The site on the ribonuclease VapC poses a problem of mixed chemistry. Nonpolar side chains on its strands and loops lie beside charged residues and exposed backbone, so a binder has to cover greasy surface without stranding polar groups. All structures and binding effects here are computed predictions, and none has been measured.

Target sequence: MTMVDEILFADTNVFLAATDRSRKHHAEARELLQAAGGGKAVLAVSGQIIREYLVVATRPVEVNGLGLAVEDALKNIDVFTRPPFLFCEESERVSRRLRDLVQTHRLTGKRVHDGNIVATMLAEGIDRLITENAGDFASFKEIEAIGLAFMRL

Starting binder, a 93-residue minibinder: MKELIEELKELYDEGIENVLEFLNEFIKILEKYKPKYDPLEKKAVNIVIKKTKEVIKKGLPLKDARIYAKIFIQVLEYFAEHGDLPLGFDDDQ

Predicted starting complex, target first:
């Protein structure tokens, strides 16, 4: 296990990209998950990421889901939630940090979900996020968002 | 192995700010419980001790060291639930 190179919180779309061969960044996402599984990087996830993954993974393909059987989606979640992946709990401390972020960044609507990712990261002391779309997190100066296309392990 | 895991979590939540003090206490707790365990449990504890010593050797800042300590606790939780070590922590021989 490589101890020092990368500690990253993984956005939901990273796991979706790794699952779906048709995704633009499938290869990069697969490489990242393989590096994490081999201990060359630490990927952190939370209950929020798990819930969001399950929703999209089991959604029918015709409405932009992956169309996975429940059993297959759950097997994937089992991989993402076991060591060497770090599972981050959605504690009361995360909720207090979210409230602060909502106030500071004036978060509304669906943007609150992005804020909860950042709150979870800050509660765990993680300041780097890996995602398909770093632009969605550009306003959160508390963290560094890294696009899958620009990832270096 | 529940008592070991609970004591490690208590240490983690204590919020010790000195990284060496924290990690040395982490190892001390692991060593305290190890003699009470069967050979498979001892193997799991020894792997976590080895990995914790690697964190010390790397000289990681407290923030990163705490992340690895949490992973190590989760490894022990996995072992307690499954009777086996997760991928990446197994002993090949």

The binder meets the site mainly through helix 4 and the loop after it. Each step edits the current lead, initially this starting design. Residues belong to the binder unless marked as the target's.

## Step 1: In and before helix 4

Mutant: L60->K, D64->V, V75->F, L76->F; predicted classification: affinity-neutral. In the loop before helix 4, K60 gains a salt bridge to target D5. V64 rests on target I7 as the aspartate did, F75 loosens the contact with target P83, and position 76 still has no steady partner. Gains and losses may cancel, and the edits are dropped.

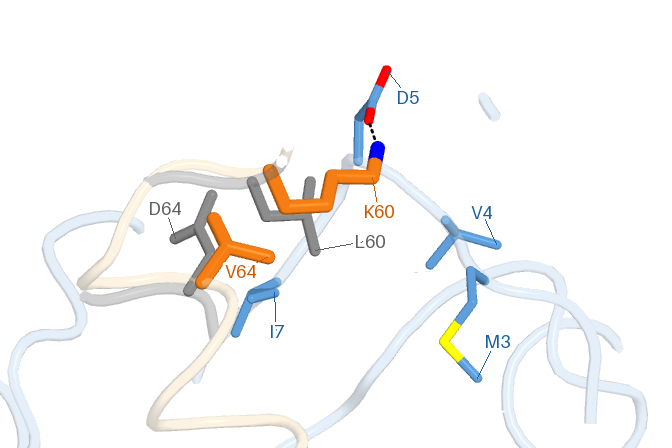
L60->K and D64->V near target M3, V4, D5 and I7, with old side chains gray, new ones orange and target residues blue. These views use one predicted model apiece and draw its polar contacts as dashes; the text follows the consensus of the predictions, so the two can differ.

## Step 2: Tyrosine at 87

The L87->Y substitution is predicted to be neutral with respect to affinity. In the loop after helix 4, leucine only grazes target P83, P84 and G37, and tyrosine merely brushes the two prolines. The larger ring finds no new grip and is not kept.

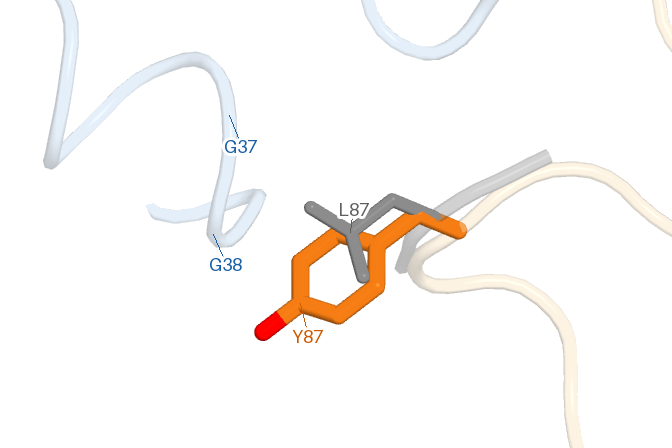
L87->Y beside target G37 and G38.

## Step 3: Arginine at 63

As a variant of the current lead, K63->R is predicted to bind about equally well. Either helix 4 side chain lies against target G125 and forms a salt bridge with target D127, so the two long cations appear interchangeable. K63 stays.

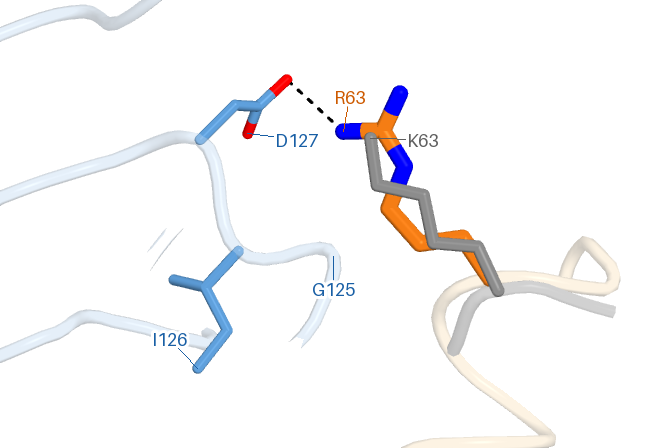
K63->R with target G125, I126 and D127.

## Step 4: Proline at 87

Following L87->P, the target is predicted to be bound better than by the current lead. Proline settles against target R82, replacing leucine's glancing contacts. Backbone atoms of F89 and target M1 now share a hydrogen bond, and K58 bonds to the backbone of target M3. Proline restricts backbone rotation and may hold the loop in a useful shape. P87 is carried forward.

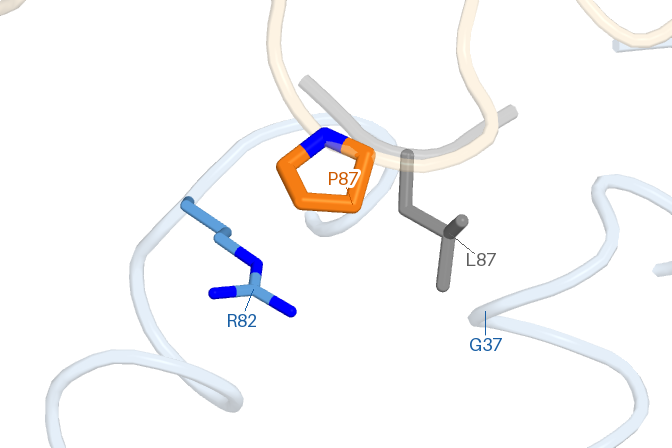
L87->P near target G37 and R82.

## Step 5: Helix 4 and the following loop

Mutant: Y78->L, P86->N, P87->A, F89->M; predicted classification: affinity-reducing. L78 keeps target R82 but lets go of target P83. N86 also loses that proline, A87 leaves target R82, and M89 lacks the backbone bond to target M1. Removing four rings plausibly costs both contact surface and loop stiffness, though no single edit is isolated. The lead stands.

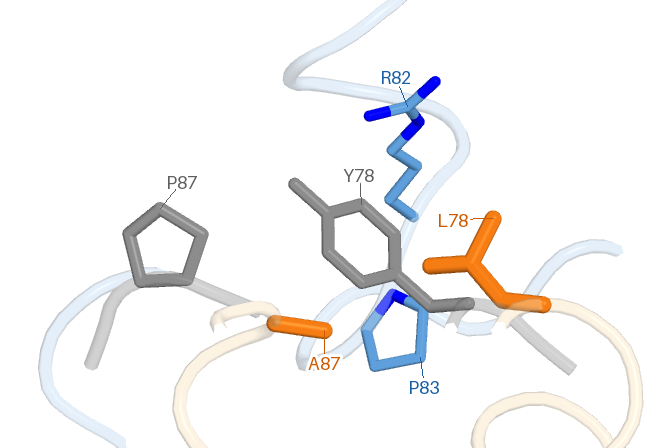
Y78->L and P87->A with target R82 and P83.

## Step 6: Helices 3 and 4

The combined V55->F, K70->M, V75->M and Y78->T substitutions are predicted to reduce affinity. On helix 3, F55 retains the contact with target M3. M70 still covers target L86 but, being uncharged, gives up lysine's salt bridge to target E124. M75 and T78 only skim target P83, and T78 no longer reaches target R82. A new hydrogen bond from Y12 to target E124 apparently cannot compensate, and nothing is kept.

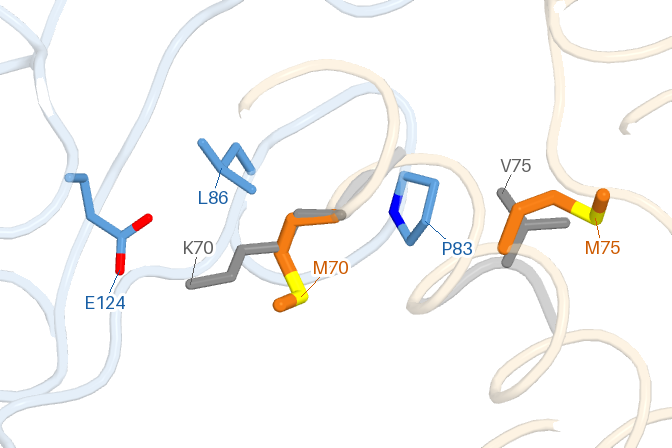
K70->M and V75->M with target P83, L86 and E124.

## Step 7: Positions 67, 74, 86 and 91

As a variant of the current lead, I67->S, Q74->H, P86->R, D91->S is predicted to be a far weaker binder. No reliable bound arrangement emerges, so only the old contacts can be read: I67 on target I7, P86 on target P83, and hydrogen bonds from Q74 and D91 to the backbones of target F87 and M1, respectively. Disturbing several together may be too much. The set is dropped.

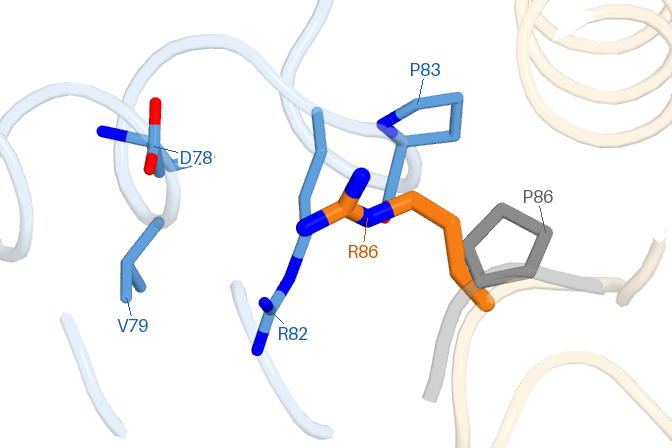
P86->R, laid onto the earlier design's pose, near target D78, V79, R82 and P83.

## Step 8: Glycine at 70

Following K70->G, the target is predicted to be bound far worse. Lysine lays its hydrocarbon stem on target L86 and pairs its charge with target E124. Glycine supplies neither and may also destabilize helix 4. The milder loss in the M70 variant, which still covered target L86, is consistent with both parts mattering. K70 stays.

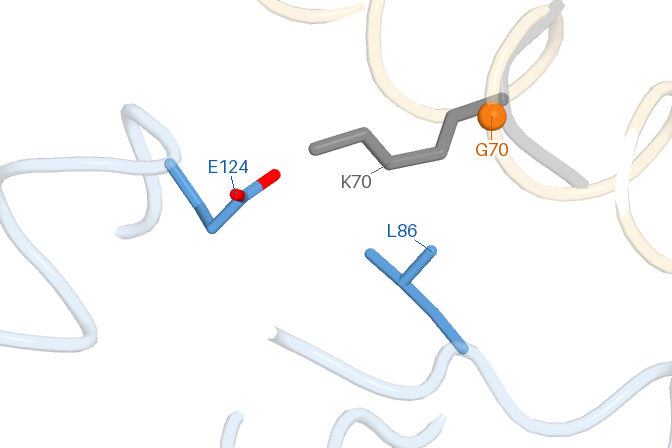
K70->G facing target L86 and E124.

## Step 9: Positions 63, 67, 87 and 92

Mutant: K63->F, I67->F, P87->Q, D92->P; predicted classification: strongly affinity-reducing. The variant cannot be placed on the target with confidence. In the lead, I67 contacts target I7 and P87 contacts target R82, while K63 and D92 make only marginal contact. Two new aromatic rings might crowd the helix 4 face, but the cause is unresolved. The lead is unchanged.

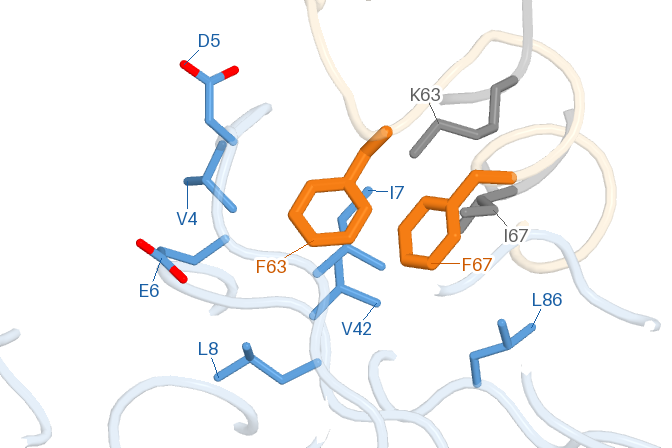
I67->F and K63->F, laid onto the earlier design's pose, near target I7, V42 and L86.

## Step 10: Positions 64, 74, 75 and 87

Together, the D64->I, Q74->N, V75->I and P87->A substitutions are predicted to reduce affinity. I64 and I75 preserve the contacts with target I7 and P83. N74, one carbon shorter than glutamine, misses the hydrogen bond to the backbone of target F87, and both A87 and Y78 lose target R82. These losses are the likelier causes, and the edits are discarded.

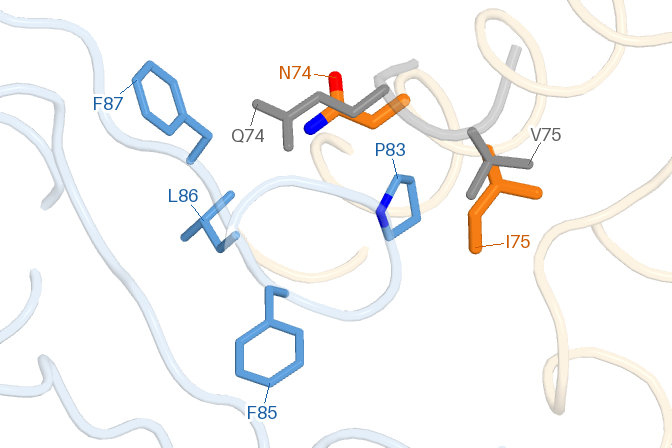
Q74->N and V75->I with target P83, F85, L86 and F87.

## Step 11: Positions 58, 68, 72 and 91

As a variant of the current lead, K58->E, Y68->L, F72->L, D91->S is predicted to be an equally effective binder. E58 and L68 lose hydrogen bonds to the backbones of target M3 and V4, although L68 rests against the latter. L72 leaves target M1 and M3, and S91 loses its backbone bond to target M1. The target's N-terminal segment therefore seems to contribute little. The lead is retained.

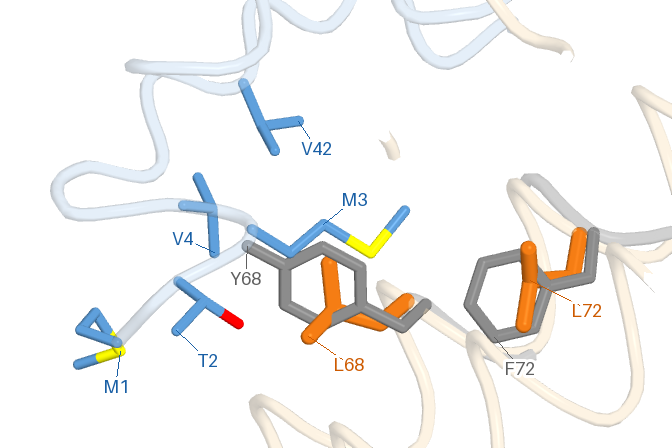
Y68->L and F72->L beside target M1 to V4 and V42.

## Step 12: Positions 58, 60, 64 and 88

Following K58->E, L60->P, D64->E and G88->A, the target is predicted to be bound far better. E58 only grazes target M3, P60 has no steady contact, like the leucine before it, and E64 stays on target I7. A88 now presses on target P84, while F89 trades its bond to target M1 for contact with target P83 and P84. A snugger loop could explain the gain, as could stiffening by P60, but neither is isolated. All four edits are carried forward.

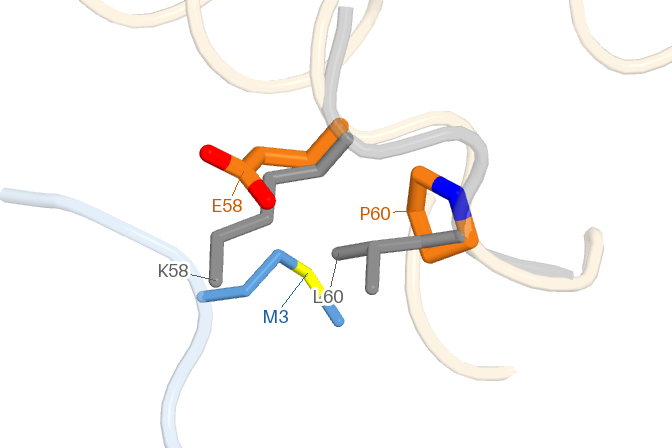
K58->E and L60->P near target M3.

## Step 13: Aspartate at 74

Mutant: Q74->D; predicted classification: strongly affinity-reducing. The hydrogen bond to the backbone of target F87 disappears, and D74 merely brushes target P83. New nonpolar contacts elsewhere do not make up for it. Aspartate is shorter, charged and unable to donate a side-chain hydrogen bond. Since asparagine also missed the bond, reach probably matters along with the amide. Q74 stays.

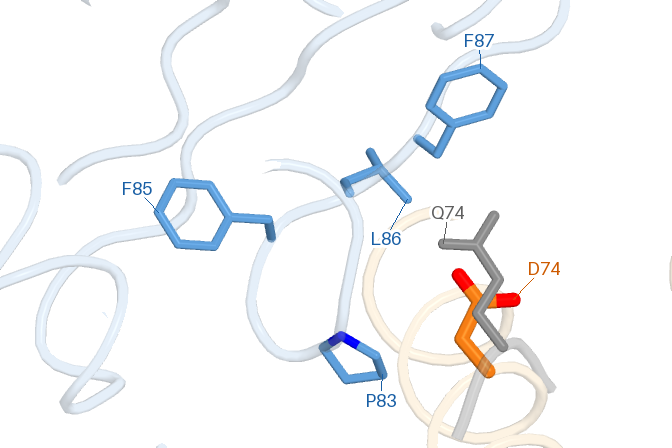
Q74->D with target P83, F85, L86 and F87.

## Step 14: Positions 12, 51, 68 and 89

The Y12->H, K51->L, Y68->L and F89->Y substitutions are predicted to leave affinity about the same. Position 12 on helix 1 remains without a steady contact, L51 on helix 3 skims target M1, and L68 rests on target V4. Y89 covers target P83 and P84 as phenylalanine does, suggesting that either ring serves. The edits are not adopted.

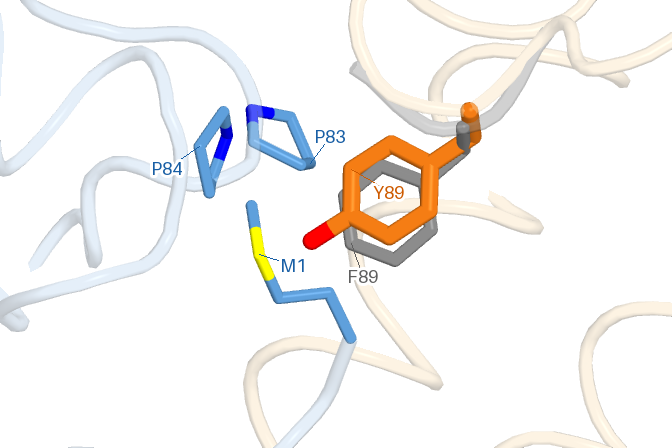
F89->Y with target M1, P83 and P84.

## Step 15: Positions 54, 60, 64 and 68

As a variant of the current lead, E54->M, P60->L, E64->P, Y68->P is predicted to be a far weaker binder. M54 gains target M1 and L60 has no steady partner, while P64 slackens the contact with target I7 and P68 only grazes target M3. Proline lacks the backbone NH that a helix uses, so two in helix 4 may distort the main binding face. The lead stands.

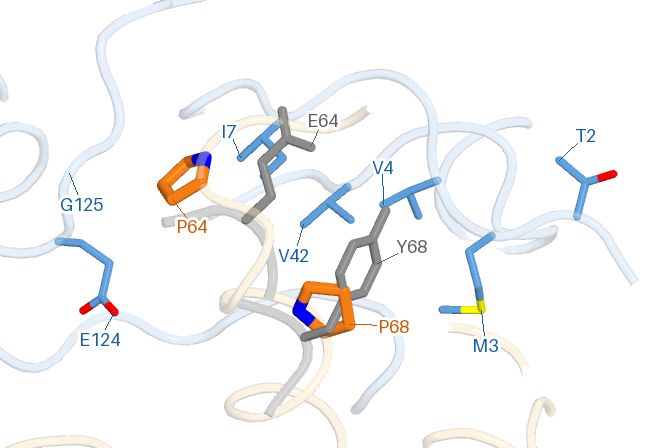
Y68->P and E64->P near target M3, V4, I7 and V42.

## Step 16: Positions 51, 70, 71 and 74

Following K51->V, K70->R, I71->M and Q74->D, the target is predicted to be bound far worse, with no dependable bound arrangement. In the lead, K51 has no steady contact, K70 pairs with target E124, and I71 sits on target V42 and L86. Q74->D was already very costly alone, so the other edits cannot be judged. None is kept.

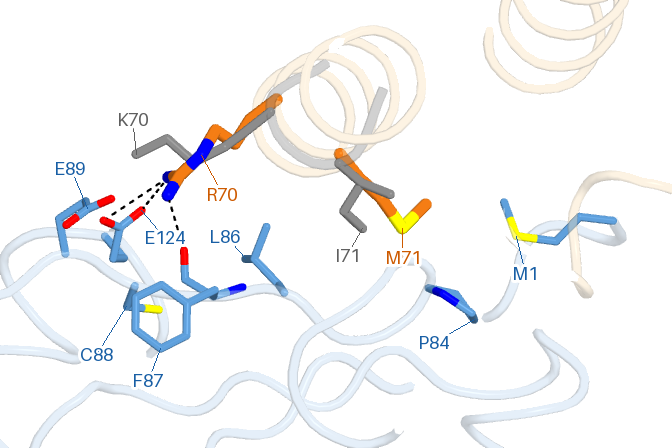
I71->M and K70->R near target P84, L86, F87 and E124.

## What the predictions favor

The best design comes from step 12 and carries K58->E, L60->P, D64->E, L87->P and G88->A. It has a confidently modelled interface and is predicted to bind far better than the start.

Final sequence: MKELIEELKELYDEGIENVLEFLNEFIKILEKYKPKYDPLEKKAVNIVIKKTKEVIKEGPPLKEARIYAKIFIQVLEYFAEHGDLPPAFDDDQ

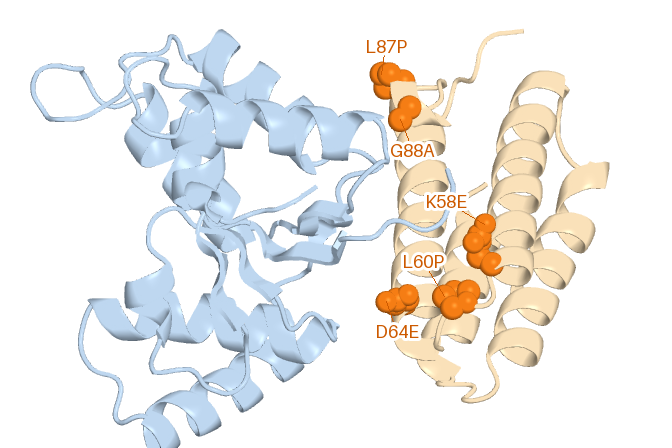
The final complex, with the target pale blue, the binder pale orange and side chains that differ from the start as orange spheres.

The predictions favor an intact helix 4 with two polar anchors: lysine at 70, spanning target L86 and E124, and glutamine at 74, reaching the backbone of target F87. Around them, branched nonpolar I67, I71 and V75 cover target I7, V42, L86 and P83, though none is tested alone. K63 and E64 lie against target G125 and I7, and arginine also serves at 63.

The target's R82 to P84 loop appears to suit rings and compact nonpolar groups: Y78, P86, P87, A88 and an aromatic residue at 89. Contacts with the target's N-terminus look expendable. The predictions argue against shortening the side chains at 70 or 74 and, less directly, against placing prolines in helix 4 or stripping the rings from its end and the following loop.